Student: What is the starting design, and how does it sit on its target?

Tutor: It is a 68-residue minibinder against the flagellar protein FliT from Paenibacillus. The structures and binding outcomes here are all computed, and none has been measured.

Student: The target sequence is: MDSLISRLEQLTEHILSRLPDAPYEELSEFVEKRQNLVDDIGKQIVENNQSLTEPQKLVIRSILEHDGAIVARMNAHRLEAQDGLQRRNLAKAQRSAYEAGYTPESILMDRKK

The starting binder is: MSEREKKIEELLEEAEKIVESGSPPSFAAELIYRLMLTAYLLAVVLGDENYERVKRILEKLRKKVEKQ

Backbone model:
Amino acid sequence: MDSLISRLEQLTEHILSRLPDAPYEELSEFVEKRQNLVDDIGKQIVENNQSLTEPQKLVIRSILEHDGAIVARMNAHRLEAQDGLQRRNLAKAQRSAYEAGYTPESILMDRKK
Amino acid sequence: MSEREKKIEELLEEAEKIVESGSPPSFAAELIYRLMLTAYLLAVVLGDENYERVKRILEKLRKKVEKQ
């Protein structure tokens, strides 16, 4: 149990040190490793009928307290991707308005054809 | 509210914003869902009283991810 919790703590400390620069792929790797460790912690509790000690619980609470910052970094990647899509859609809408003769129609019509 | 409970509340609020925002890119939503799932499992292990709220958010996130 202590080994698994120590590895989860080290994994968390590493990604926190990387958050300003962590690309999506690094966050994806972190999530995968965290899932494996959390699953193993759960298995040891069930299989060994094991209770966590108070020091072990404190470490896990500390890990959870940092999840908001990790989610915020993941959401920054989502918003960056969404913003790029919105810029493309805005450009499409502006082009469609021009093609419909939105401004001086004689000049715009000559150019479209 | 303890500082720990406040930080968990902040996590839940961020996750709720993602659920209620339009159609986010699936890859980022999937990462956030998987992180929240592990947070839920850890909260259950701790006996944290907020685990039911985390569970509700996870169900909403799962539905968004599965619509892919």
């Amino acid at each position: 149990m202590d080994s698994l919790i120590s590895r989860l703590e080290q994994l968390t400390e590493h990604i926190l040190s990387r958050l300003p620069d962590a690309p999506y792929e690094e966050l994806s790797e972190f999530v995968e490793k965290r899932q494996n460790l959390v699953d193993d912690i759960g298995k040891q509790i069930v299989e060994n009928n094991q209770s966590l000690t108070e020091p072990q619980k404190l470490v896990i609470r500390s890990i959870l307290e940092h999840d908001g910052a990790i989610v915020a970094r993941m959401n920054a990647h989502r918003l960056e991707a969404q913003d790029g899509l919105q810029r493309r859609n805005l450009a499409k809408a502006q082009r469609s308005a021009y093609e419909a003769g939105y401004t001086p129609e004689s000049i715009l019509m000559d150019r479209k054809k | 509210m303890s500082e720990r409970e406040k930080k968990i509340e902040e996590l839940l609020e961020e996750a709720e914003k993602i659920v209620e925002s339009g159609s986010p890119p699936s890859f980022a939503a999937e990462l956030i869902y998987r992180l929240m799932l592990t947070a839920y499992l850890l909260a259950v292990v701790l006996g944290d009283e907020n685990y039911e709220r985390v569970k509700r958010i996870l169900e909403k996130l799962r539905k968004k991810v599965e619509k892919q």

Which parts meet?

Tutor: The binder's second helix lies along the target's helices, setting L31, L35, L42 and L46 against a largely nonpolar stretch that includes target V31, V38, I60, L64, I70 and M74. Its first helix runs past target E65, V71 and N75, and the connecting loop meets target R78. Each variant is compared with the parent, the best design so far.

Student: What does S to L at position 23 do?

Tutor: Predicted binding is about unchanged, so the parent stays. Neither side chain at this loop position makes lasting contact with the target, and binder P24 loses touch with target R78 at no evident cost.

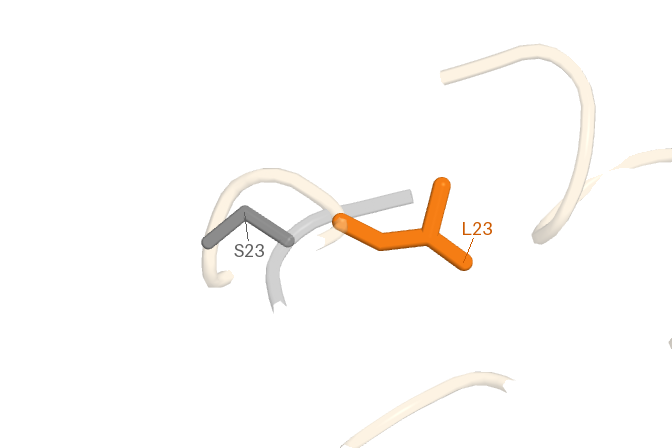
S to L at position 23, with no target residue near enough to draw; close-ups show old side chains gray, new ones orange and target residues blue. Here and below, any dashes link polar atoms that lie close in one sampled model; the text follows the consensus of the predictions, so the two can differ.

Student: What about L to I at position 11, A to P at 28, R to L at 34 and L to F at 42, together?

Tutor: That variant scores below the parent and is dropped. All four original residues touch the target, with binder L42 nestled among target L8, V38, I60 and L64, but the variant cannot be placed reliably. Proline may disturb the helix, or phenylalanine may crowd that pocket; the effects cannot be separated.

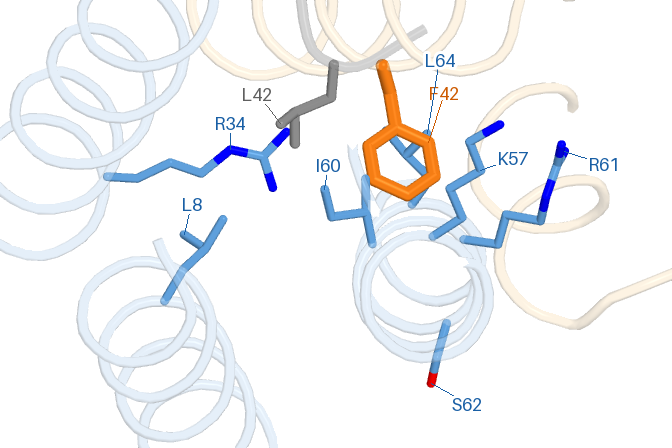
L to F at position 42, overlaid on the parent's pose, with target L8, I60, R61 and L64 among the residues drawn.

Student: And S to W at position 21?

Tutor: It is expected to enhance affinity, and this variant becomes the parent. The loop serine's hydrogen bond to target R78 gives way to tryptophan resting against target Q82. Binder E14 also gains contact with target A72 and hydrogen bonds to target N75, so the benefit may be partly indirect.

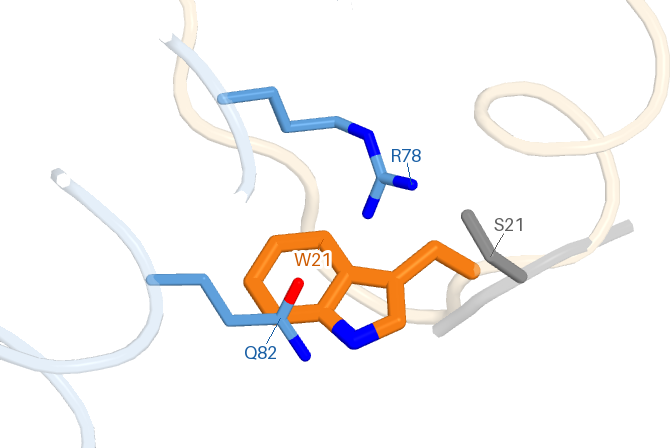
S to W at position 21, with target R78 and Q82.

Student: How about A to H at position 28, L to F at 35, T to G at 38 and L to A at 46?

Tutor: Predicted binding is stronger, and all four carry forward. Binder H28 adds contact with target H77 and a hydrogen bond to the backbone of target R78. Binder F35 keeps leucine's neighbors and also reaches target V31 and M74. Binder G38 gives up threonine's hydrogen bond to target R34, while binder A46 stays against target I60 and forms a backbone hydrogen bond with target R61. Growing some side chains while shrinking others may improve the fit, but no single replacement can be credited.

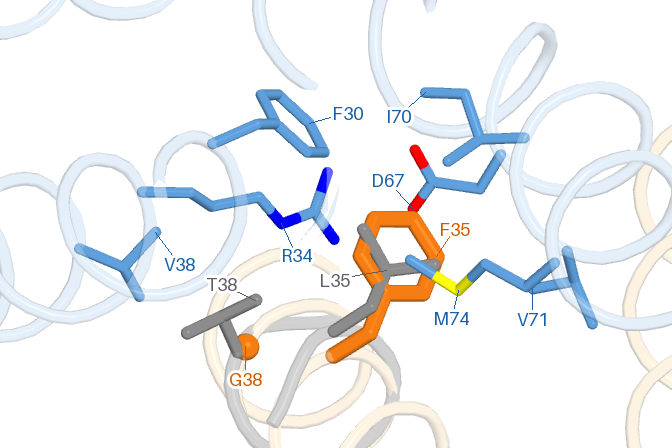
L to F at position 35 and T to G at 38, with target F30, R34, V38, I70 and M74 among those drawn.

Student: What happens with F to K at position 27?

Tutor: The variant scores below the parent and is set aside. Phenylalanine touches target Y24 and A81, whereas lysine keeps only Y24. A flexible, charged chain is probably a poor substitute for a ring beside that tyrosine.

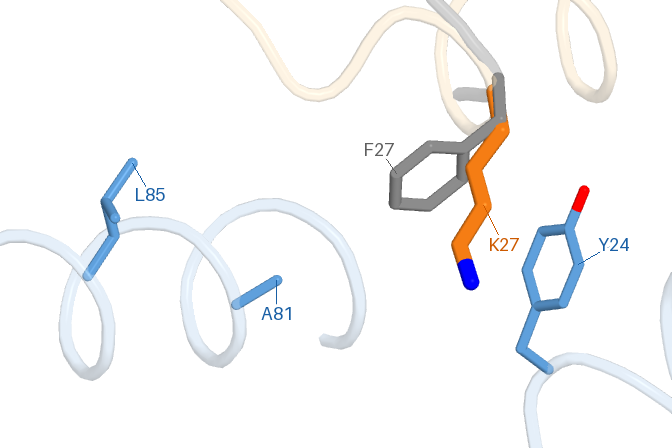
F to K at position 27, with target Y24, A81 and L85.

Student: And E to L at position 30?

Tutor: Predicted binding is weaker, so glutamate stays. Neither residue engages the target consistently, and the contacts do not explain the drop.

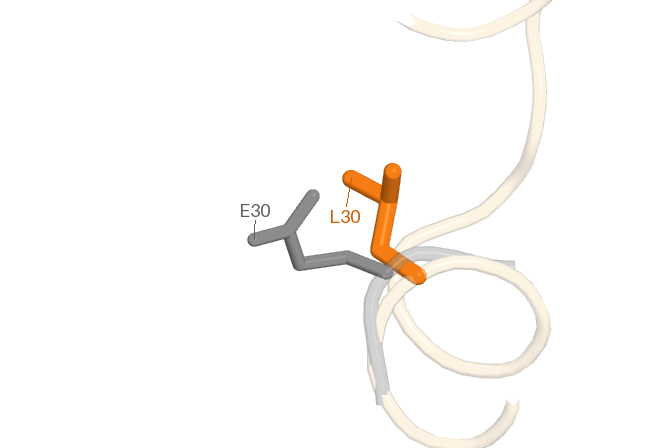
E to L at position 30, with no target residue within drawing range.

Student: What about R to K at position 34?

Tutor: It is expected to reduce affinity and is not kept. The binder's arginine lies against target Q35, while lysine only grazes target V31 and Q35. The charge is the same, so arginine's reach and broad, flat tip may be what matters.

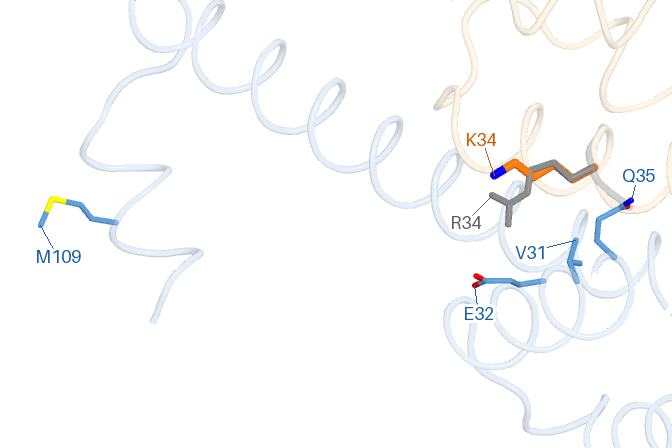
R to K at position 34, with target V31, E32 and Q35.

Student: How does G to L at position 38 fare?

Tutor: It scores below the parent, which keeps glycine. Glycine just brushes target R34 and V38, while leucine presses against both and target Q35. More contact need not help: the bulk may keep the helices from settling together.

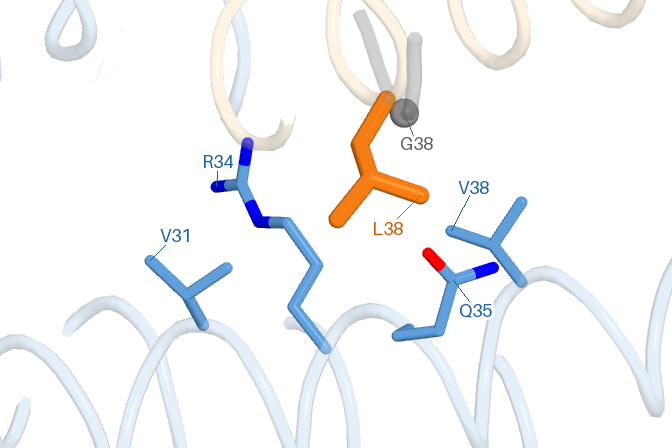
G to L at position 38, with target V31, R34, Q35 and V38.

Student: And A to L at position 39?

Tutor: Predicted binding is much weaker, and alanine stays. It sits lightly beside target R34, L64 and D67, whereas leucine pushes against the last two. There is probably little room here, and a greasy group is a poor partner for aspartate.

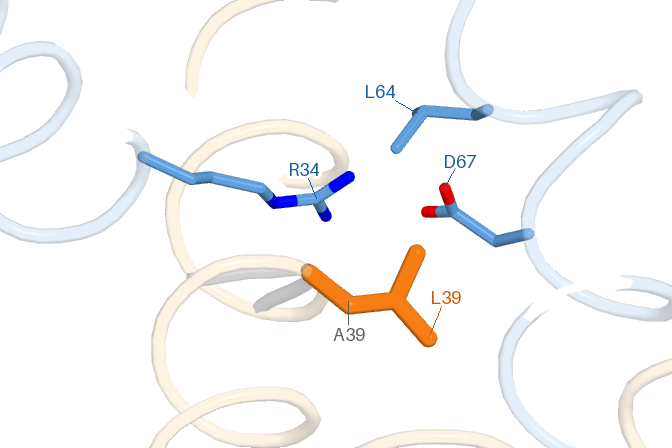
A to L at position 39, with target R34, L64 and D67.

Student: What about A to V at position 29?

Tutor: This variant scores above the parent and replaces it. Neither residue holds a contact with the target, but binder H28 now hydrogen bonds to target Y24, and binder I18 meets target N75. Valine may act indirectly, by adjusting how the binder's helices sit.

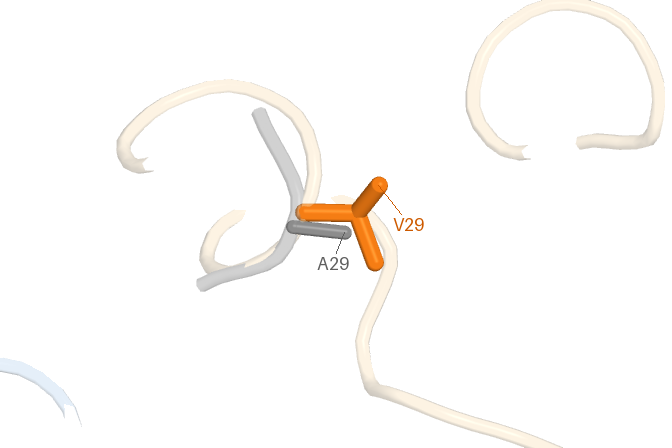
A to V at position 29, with no target residue close enough to show.

Student: What does K to E at position 17 do?

Tutor: The charge reversal is expected to reduce affinity, so lysine remains. Both residues only skim target N75 from the first helix, leaving the loss unexplained by contacts.

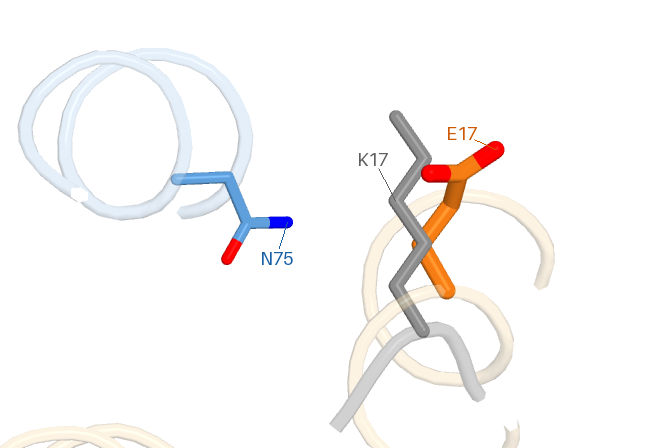
K to E at position 17, with target N75.

Student: And L to Q at position 41?

Tutor: It scores far below the parent and is discarded. Glutamine still touches target V38 and adds a hydrogen bond to target Q35, but binder R34 loses its contact with Q35, and binder H28 its bond to target Y24. The new bond apparently cannot make up for losing a nonpolar partner for the valine.

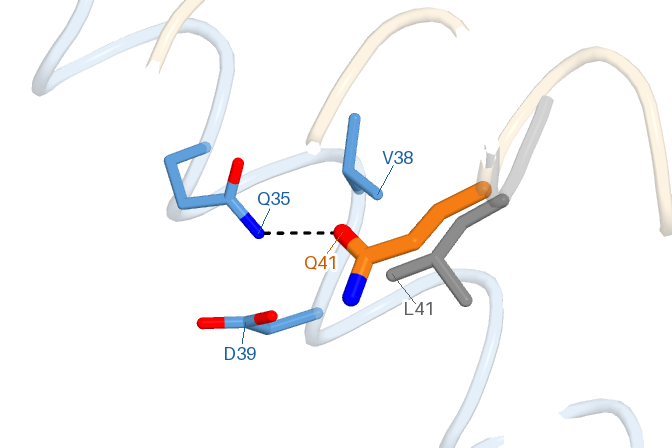
L to Q at position 41, with target Q35, V38 and D39.

Student: What about E to A at position 14, W to A at 21, F to K at 27 and E to A at 66?

Tutor: Predicted binding is far weaker, and none is kept. Binder A14 lacks glutamate's hydrogen bonds to target N75, and binder A21 hardly reaches target R78, where tryptophan rests in the parent. Binder K27 still meets target Y24, while position 66 has no lasting contact either way. This variant alone cannot apportion the blame.

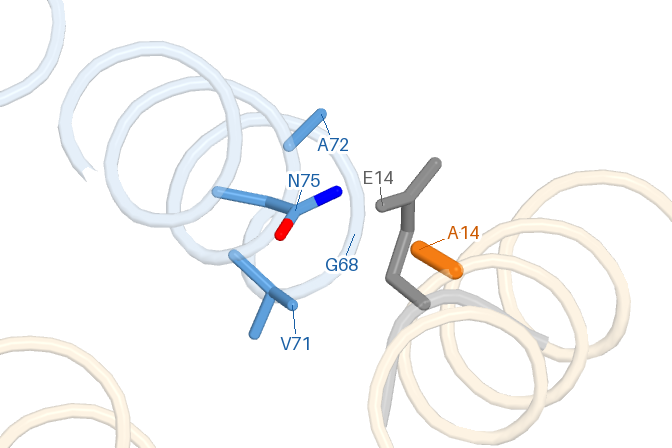
E to A at position 14, with target G68, V71, A72 and N75.

Student: And F to K at position 27 by itself, on the current parent?

Tutor: It is expected to reduce affinity sharply, so phenylalanine stays. Lysine remains beside target Y24, but binder H28 loses its bond to Y24 and its contact with target M74, and binder W21 leaves target R78. The ring may steady this whole end of the interface. Since this replacement suffices for a large drop, the previous variant says little about its alanines.

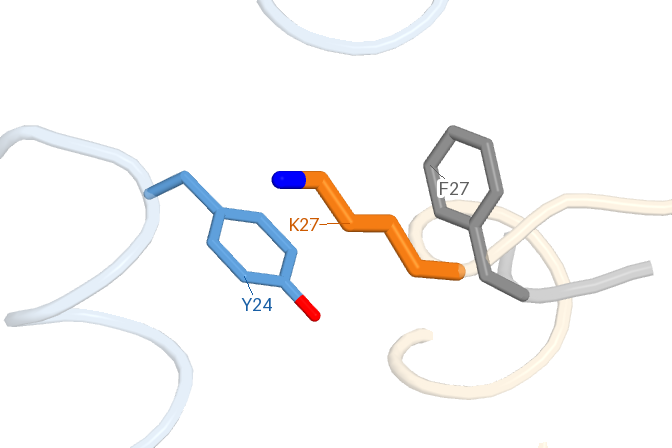
F to K at position 27, with target Y24.

Student: How about L to F at position 31, R to F at 34, F to E at 35 and A to V at 39?

Tutor: The variant scores far below the parent and is dropped. It has no dependable modelled placement, so its contacts are unknown. In the parent, binder L31 touches target Y24 and V31, binder R34 hydrogen bonds to target Q35, and binder F35 sits among target F30, I70 and M74. Burying glutamate there is plausibly costly, though the other replacements may contribute.

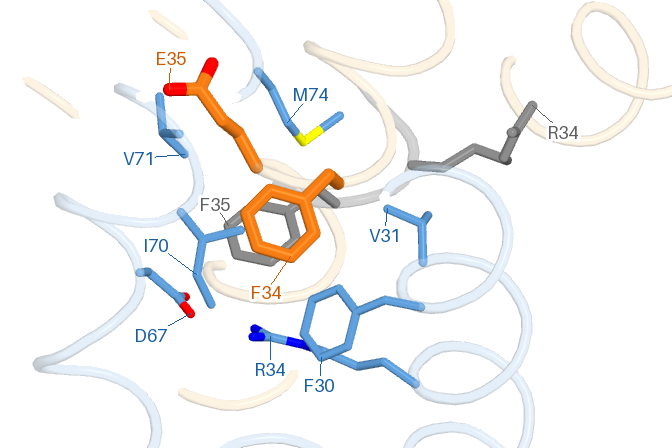
R to F at position 34 and F to E at 35, with target F30, V31, R34, I70 and M74 among those drawn.

Student: And A to I at position 43?

Tutor: Predicted binding is weaker, so alanine stays. Isoleucine leans on target L64, which alanine only grazes, but the binder shifts. Binder A46 loses target K57, and binder R4 approaches the like-charged target R61. The branched side chain probably does not fit.

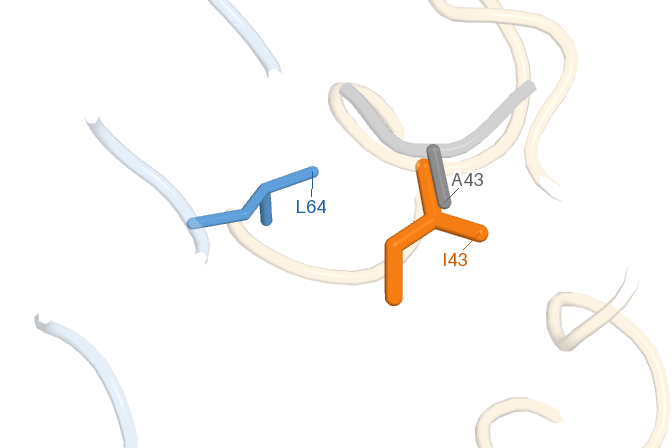
A to I at position 43, with target L64.

Student: Which design comes out best overall?

Tutor: The one carrying W21, H28, V29, F35, G38 and A46, which scores far above the start and has a confidently predicted interface: MSEREKKIEELLEEAEKIVEWGSPPSFHVELIYRFMLGAYLLAVVAGDENYERVKRILEKLRKKVEKQ

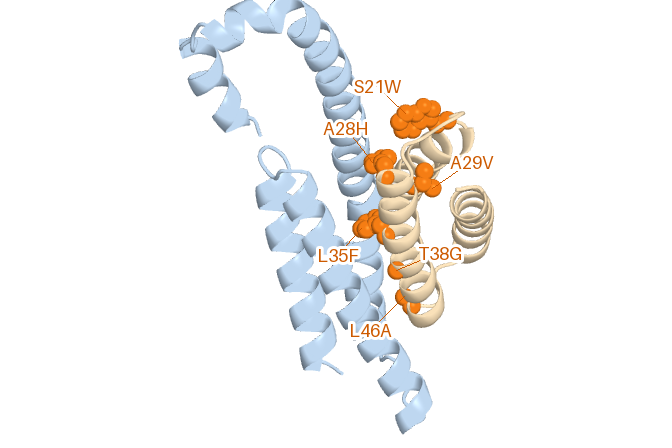
The final complex, with the target pale blue, the binder pale orange and side chains that differ from the start as orange spheres.

Student: So what does this target want from a binder?

Tutor: The predictions favor a nonpolar face on the second helix. Binder L31 and F35 cover the area around target V31 and M74, binder L41 meets target V38, and binder L42 fills the pocket by target I60 and L64. Small residues are favored at binder positions 38, 39 and 43.

Near the loop, they favor binder F27 against target Y24 and binder W21 by target R78. Hydrogen bonds run from binder E14 and H28 to target N75, and from binder R34 to target Q35, although H28 and F35 arrive only as part of a group. Binder K17, V29 and E30 are also preferred, despite little direct contact.

They argue against lysine at binder positions 27 and 34, glutamine at 41, and bulk where the helices approach closely, even when it adds contacts.